# A nanobody at the helix and strand of a yeast profilin

The starting design was a 120-residue nanobody that laid its CDR3 loop along a helix and a neighbouring strand of its target, profilin from an unclassified Yarrowia.

Target sequence: MSEIAKALDAMLQDSGELSGAIAMRPDYLCIGARGCAVPKDASHFAEAEKLFDADGCVSIDFKDYLVTLQKGQGVIIGVYRPK

Starting nanobody: QVKLQQSGGGLVQPGGSLRLSCAASESISRKYVRGWYRQAPGNQRELVATITDGGRIDYADSVKGRFTISRDNAKNTVYLQMNNLEPGDTAVYYCNLKIPLRPGMSAIYWGQGTQVTVSS

In silico complex, binder last:
Amino acid sequence: MSEIAKALDAMLQDSGELSGAIAMRPDYLCIGARGCAVPKDASHFAEAEKLFDADGCVSIDFKDYLVTLQKGQGVIIGVYRPK
Amino acid sequence: QVKLQQSGGGLVQPGGSLRLSCAASESISRKYVRGWYRQAPGNQRELVATITDGGRIDYADSVKGRFTISRDNAKNTVYLQMNNLEPGDTAVYYCNLKIPLRPGMSAIYWGQGTQVTVSS
Repeated sequence: MSEIAKALDAMLQDSGELSGAIAMRPDYLCIGARGCAVPKDASHFAEAEKLFDADGCVSIDFKDYLVTLQKGQGVIIGVYRPK
Repeated sequence: QVKLQQSGGGLVQPGGSLRLSCAASESISRKYVRGWYRQAPGNQRELVATITDGGRIDYADSVKGRFTISRDNAKNTVYLQMNNLEPGDTAVYYCNLKIPLRPGMSAIYWGQGTQVTVSS
């Protein structure tokens, strides 16, 4: 939990190109959201579950952002970039 | 998972023709939009043409009457026939696939790009 929050904060601090970040459990329960990301976005991203590629990645055209979802060890991370 | 493989492209004289192809690695049973985009050096990527799963076609004004998008569903392939090419058509051409998930949300896949050069 606190490790997730630190990771999201670090991602936004380290990249000027990211507008937001979200962390989710494999069942798409939001466990952290930063910047333009809001917790309710997680339920929308569940619609993409069957579309992840072999590397555990999918690109989503979402509102005003390009969101990249990446599956990891017990977590799904989404990063938001302006279109 | 779907991958897009492009072919075609190359160097052609003004007034010439080229045909681009974009094969999807599997059939798409969902609603979709497939399209062609292009990006010239120093410019943003711009839409050229789209075709939906239902067959609706749209073109950018700059290519109407010269370019034709089409598809072969048996091969999971879309094509871009480019006629009367002009130097201004020089760009890297990308095909894409959008799969609508919800209003305002789509999964996006891109082909690798192919260079088209129109030069004397």

Residues are numbered sequentially along each chain, not by an antibody scheme. All structures and binding outcomes here were computed, not measured.

The binder's Gly104, Ser106 and Ile108 formed backbone hydrogen bonds with target Lys63, Asp61 and Ser59, respectively. Its Ile99, Leu101 and Arg102 lay against the helix, while its Met105 reached both helix and strand. Salt bridges joined binder Lys98 to target Asp61 and binder Arg102 to target Glu47. Each step below altered the binder, starting from the running best.

## CDR3 across the helix and strand

In step 1, predicted binding to the target, given p.Lys98Ser/p.Ala107Ser, dropped sharply. Lys98 had paired with target Asp61, and Ala107 had just brushed target Leu51 and the strand. No reliable pose emerged. Losing the charge or placing a hydroxyl near greasy side chains could each have contributed.

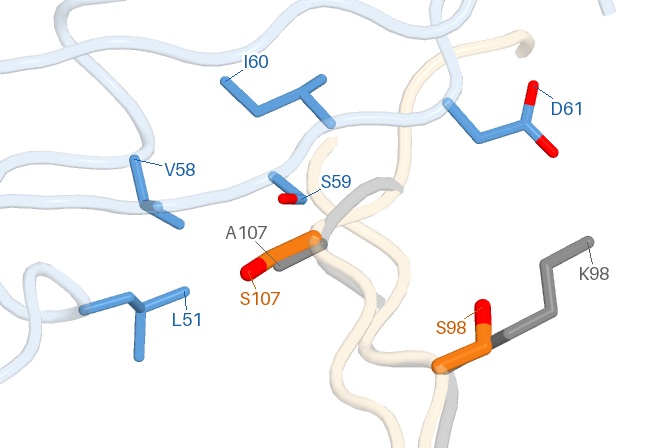
Close-up of p.Lys98Ser/p.Ala107Ser with target Leu51 and Val58 to Asp61, showing old side chains in gray, new ones in orange and target residues in blue. In every panel, a dashed line is a polar contact in that particular model; the text goes by what most predictions agree on, which may be fewer bonds.

Step 2 was p.Leu101Ile/p.Ile108Pro, and the predicted call was worse. Ile101 kept leucine's contacts with target Glu47, Ala48 and Leu51 and added Ile60. Proline, which has no amide hydrogen, lost the backbone bond to target Ser59, and the binder's Gly104 and Tyr109 lost hydrogen bonds too. Disrupted strand pairing seemed the likelier cause.

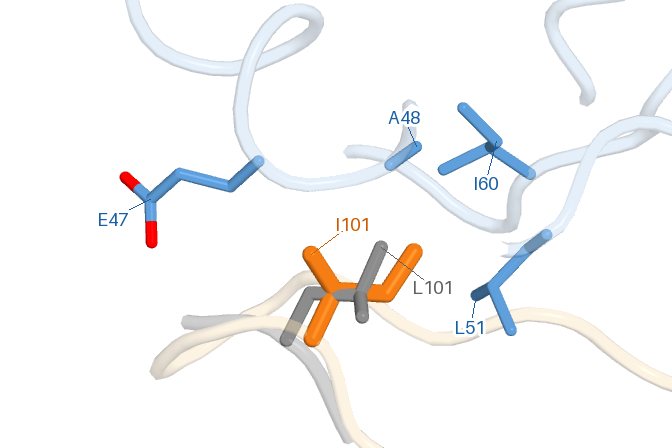
Close-up of p.Leu101Ile with target Glu47, Ala48, Leu51 and Ile60.

The step 3 binder, with p.Leu101His/p.Ile108Ser, was expected to bind far less avidly than the running best. Two hydrophobic side chains, one on the target helix and one against target Asp61, became polar, and the complex could no longer be placed with confidence.

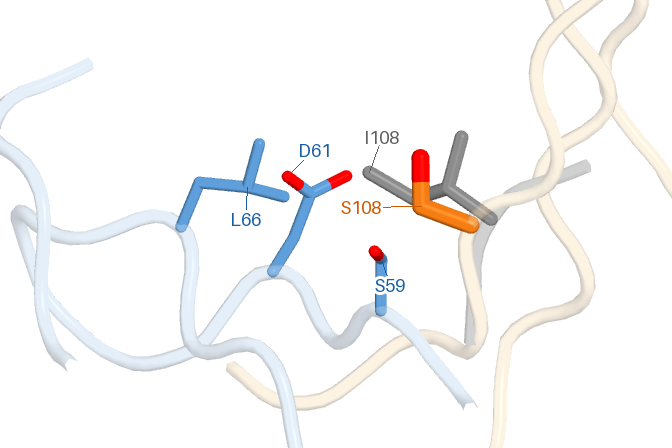
Close-up of p.Ile108Ser with target Ser59, Asp61 and Leu66.

In step 4, p.Ile99Val/p.Ile108Val was a predicted loss for binding. Val108 preserved isoleucine's backbone bond and packing, but Val99 no longer reached target Leu51. Each residue was one carbon smaller, which probably thinned the hydrophobic contact.

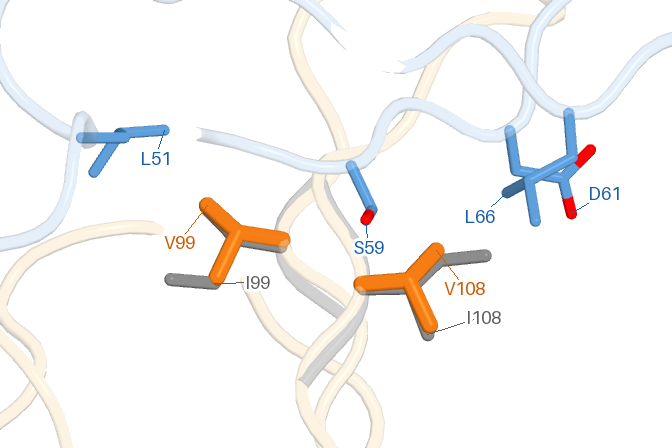
Close-up of p.Ile99Val/p.Ile108Val with target Leu51, Ser59, Asp61 and Leu66.

## The loop tip and its flanks

When step 5 put p.Gly104Glu into the binder, predicted affinity rose. Glutamate retained glycine's backbone bond to target Lys63 and also rested against that residue. A negative charge near lysine may have helped, although no salt bridge appeared. This design became the running best.

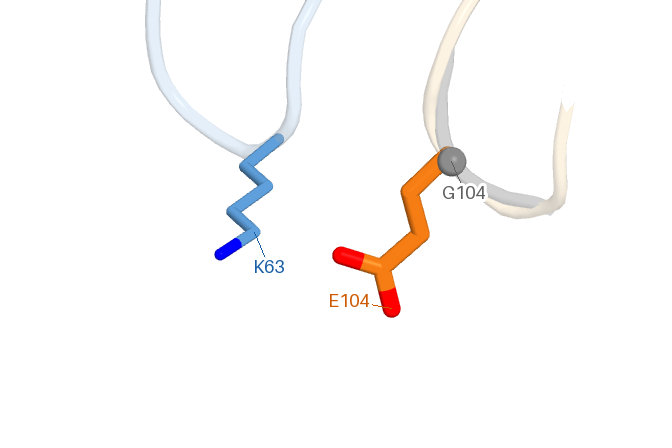
Close-up of p.Gly104Glu with target Lys63.

In step 6, modelled binding, given p.Leu101Asn/p.Arg102Thr, fell steeply. Leu101 had covered target Ala48 and Leu51, and Arg102 had lain against target His44 and Glu47. The shorter or more polar replacements yielded no trustworthy pose, perhaps because asparagine suited that hydrophobic patch poorly.

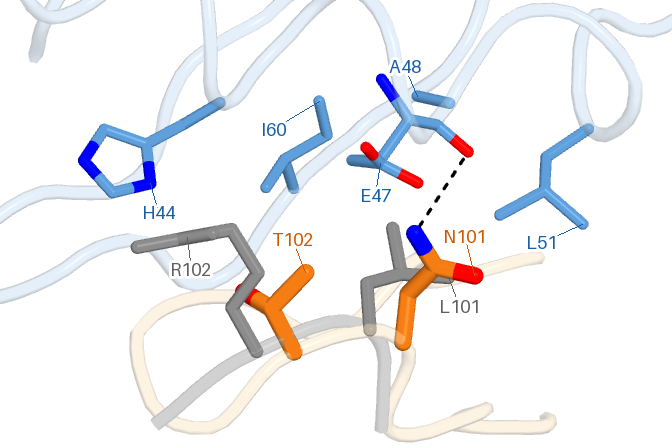
Close-up of p.Leu101Asn/p.Arg102Thr with target His44, Glu47, Ala48, Leu51 and Ile60.

## Around target Asp61

Step 7 tried p.Arg30Glu/p.Ser106Thr, and the computed call was no real difference. Arg30, in CDR1, had only grazed target Leu51, and glutamate made no lasting contact. Thr106 kept the backbone bond to target Asp61. The binder's Lys98 salt bridge and Arg102 packing on target Glu47 disappeared without evident cost. Neither substitution was kept.

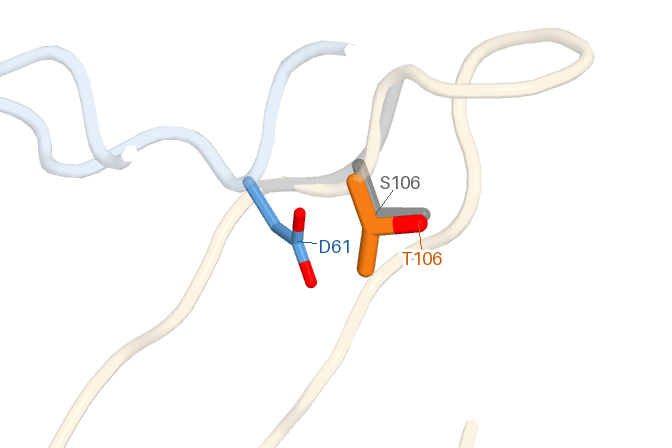
Close-up of p.Ser106Thr with target Asp61.

The step 8 binder, with p.Ser106Lys, was predicted to bind less avidly than the running best. Lys106 held the backbone bond and packed against target Asp61, but the binder's Lys98 lost its salt bridge there. Two lysines may have crowded one carboxylate, since losing that bridge had been tolerated in step 7.

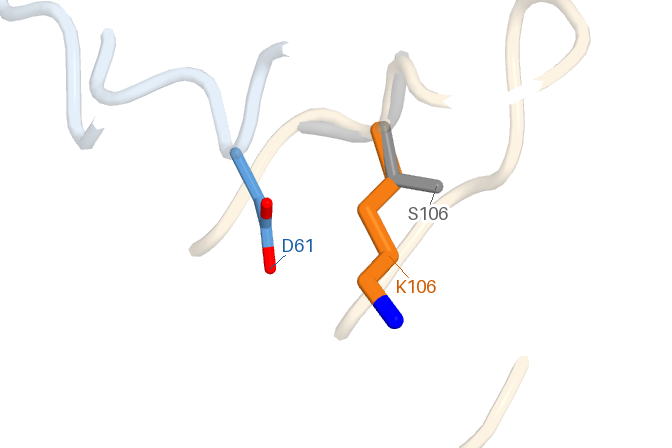
Close-up of p.Ser106Lys with target Asp61.

In step 9, p.Arg102Tyr/p.Ser106Val was a modelled loss for binding. Tyr102 touched target His44 but, unlike arginine, not Glu47. Val106 kept its backbone bond, while the Lys98 salt bridge and the binder's Glu104 packing on target Lys63 vanished. The cost could not be assigned to either substitution.

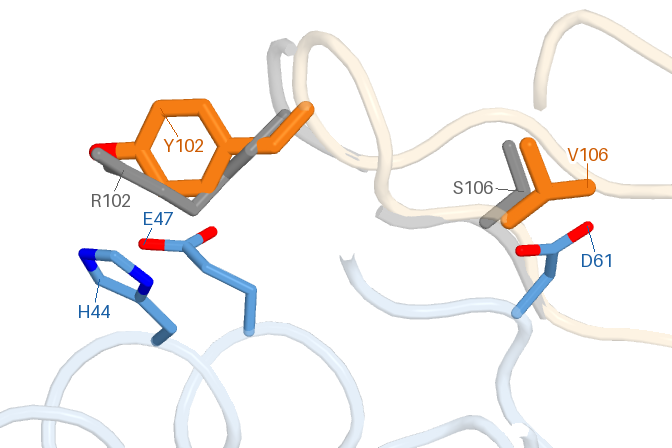
Close-up of p.Arg102Tyr/p.Ser106Val with target His44, Glu47 and Asp61.

When step 10 introduced p.Lys98Arg/p.Pro100Phe, computed affinity rose. Arg98 maintained the salt bridge and added packing on target Asp61, plausibly through its broad guanidinium group. Neither residue at position 100 steadily touched the target, though replacing proline could have altered the loop, and the binder's Leu101 slipped off target Glu47. Both substitutions entered the running best, their separate effects unknown.

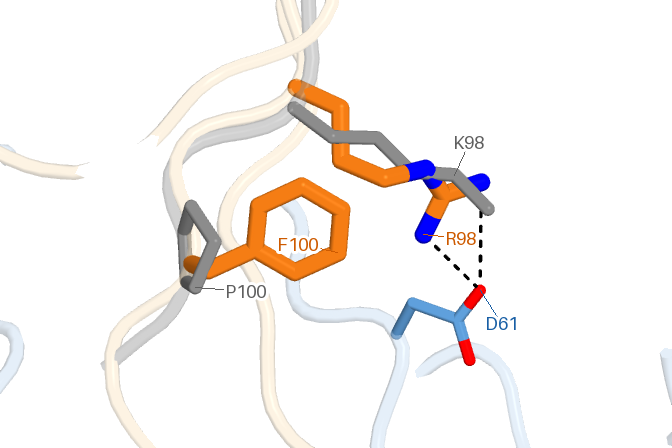
Close-up of p.Lys98Arg/p.Pro100Phe with target Asp61.

## The surface around target Leu51

In step 11, predicted binding, given p.Leu101Tyr/p.Ser106Ala, dropped sharply, and no dependable pose remained. Alanine could in principle still have made serine's backbone bond to target Asp61. Suspicion therefore fell on the bulky, hydroxyl-bearing tyrosine, placed where leucine had met target Ala48 and Leu51.

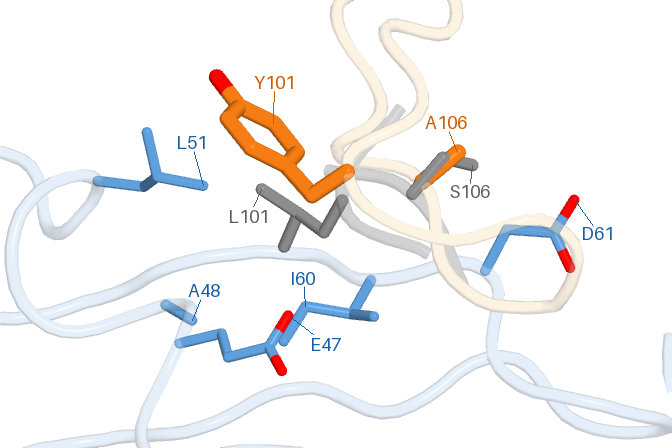
Close-up of p.Leu101Tyr/p.Ser106Ala with target Glu47, Ala48, Leu51, Ile60 and Asp61.

Step 12 was p.Ala107Tyr/p.Ile108Ser, and the modelled call was worse. Tyr107 pressed on target Leu51, Val58 and Ser59, which alanine had only skimmed, but Ser108 lost the backbone bond to Ser59 and most contact with Asp61. The binder's Gln1 also let go of target Asp53 and Ala54. New packing, including some on target Glu47, apparently failed to compensate.

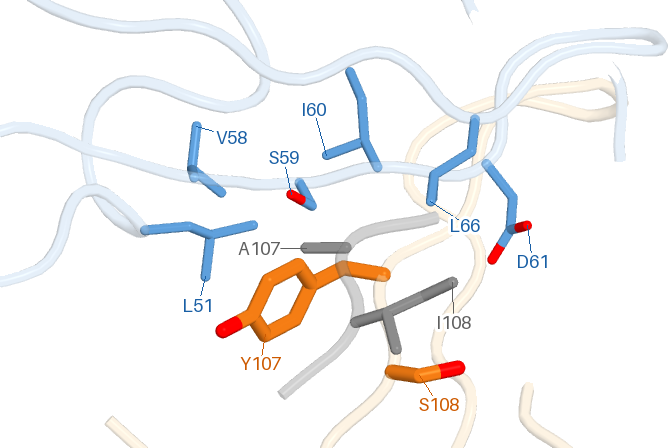
Close-up of p.Ala107Tyr/p.Ile108Ser with target Leu51, Val58 to Asp61 and Leu66.

The step 13 binder, with p.Ile99Leu/p.Ser106Ala, was expected to bind less avidly than the running best. Leu99 packed on target Leu51, which Ile99 by then scarcely reached, and Ala106 kept its backbone bond. The binder's Leu101 even regained target Glu47, so the contacts did not explain the decline.

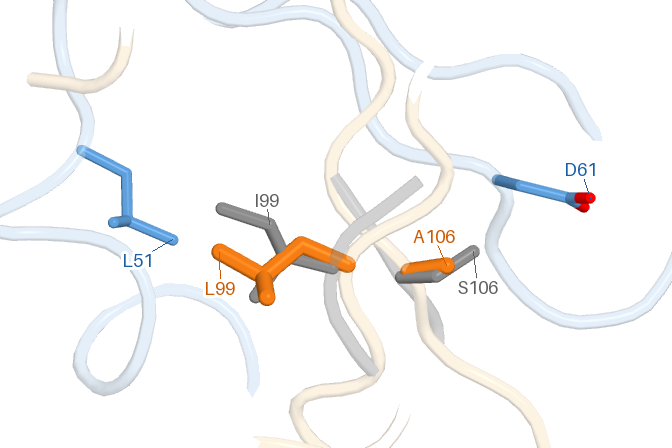
Close-up of p.Ile99Leu/p.Ser106Ala with target Leu51 and Asp61.

In step 14, p.Leu101Thr/p.Ser106Tyr was a large predicted loss for binding. Threonine offered less hydrophobic surface to target Ala48 and Leu51, while tyrosine brought bulk beside target Asp61. Either might have explained why the pose became uncertain.

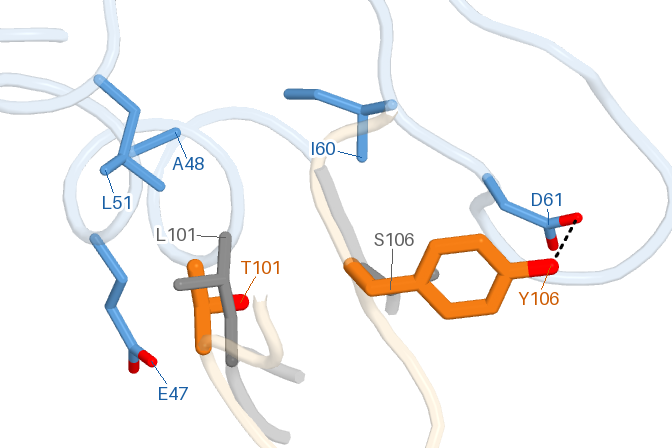
Close-up of p.Leu101Thr/p.Ser106Tyr with target Glu47, Ala48, Leu51, Ile60 and Asp61.

When step 15 put in p.Leu101Phe/p.Ile108Tyr, predicted affinity fell. Phe101 added target Glu47 to leucine's contacts, and Tyr108 kept the backbone bond while spreading over target Ser59, Ile60, Asp61 and Leu66. The broader contact did not account for the result, though the rings may have fitted awkwardly.

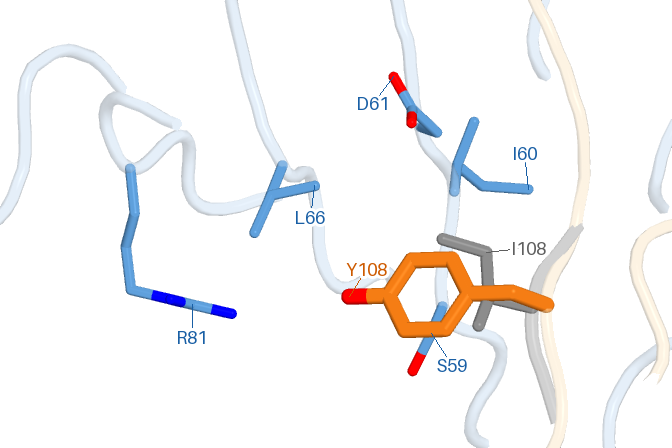
Close-up of p.Ile108Tyr with target Ser59, Ile60, Asp61, Leu66 and Arg81.

## Beside target Lys63 and Glu47

In step 16, computed binding, given p.Glu104Asp, stayed about level. The shorter aspartate kept the backbone bond to target Lys63 but lost the packing, suggesting that charge mattered more than reach. The running best retained Glu104.

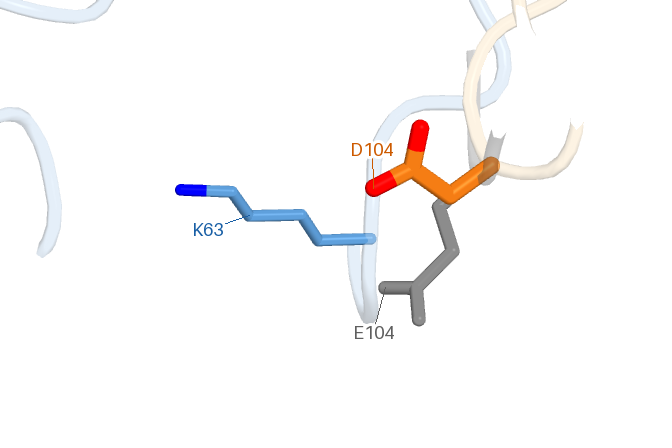
Close-up of p.Glu104Asp with target Lys63.

Step 17 tried p.Leu101Ile/p.Arg102Ala, and the predicted call was better. Ile101 packed on target Glu47 and Leu51, where leucine had met Ala48 and Leu51. Ala102 gave up arginine's contact with target His44 and its salt bridge to Glu47. That bridge was apparently dispensable, but the contacts did not clearly explain the gain. Both substitutions were kept.

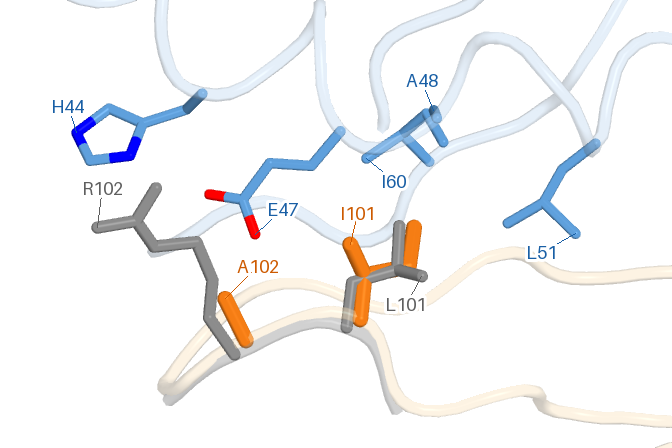
Close-up of p.Leu101Ile/p.Arg102Ala with target His44, Glu47, Ala48, Leu51 and Ile60.

## The whole interface

The overall best design came from step 17 and carried p.Lys98Arg/p.Pro100Phe/p.Leu101Ile/p.Arg102Ala/p.Gly104Glu. It was predicted to bind far better than the start, with a confidently modelled interface.

Final nanobody: QVKLQQSGGGLVQPGGSLRLSCAASESISRKYVRGWYRQAPGNQRELVATITDGGRIDYADSVKGRFTISRDNAKNTVYLQMNNLEPGDTAVYYCNLRIFIAPEMSAIYWGQGTQVTVSS

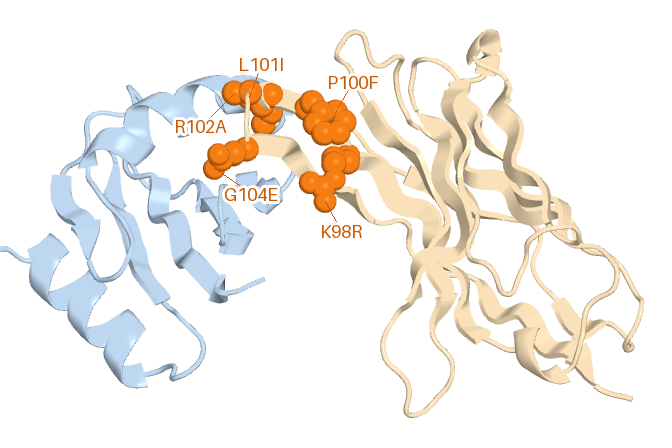
The whole final complex, with the target in pale blue, the binder in pale orange and side chains differing from the start as orange spheres.

The predictions favored a CDR3 whose backbone paired with target Ser59, Asp61 and Lys63 through binder positions 108, 106 and 104. They favored an acidic residue at 104, serine or threonine at 106, isoleucine at 108 and a positive charge at 98, where arginine succeeded alongside Phe100. On the helix, they favored leucine or isoleucine at 101 against target Leu51, while 102 could be as small as alanine. The binder's Met105, against target His44, Phe45, Ile60 and Phe62, and its Gln1 and Tyr109 also held the interface but were never varied.

The predictions disfavored lysine at 106, proline or serine at 108, and above all polar residues at 101, each of which accompanied loss of a reliable pose. Apart from Lys106, these warnings came from paired substitutions. Aromatic rings at 101, 107 or 108 added contacts in some designs but never accompanied better predicted binding.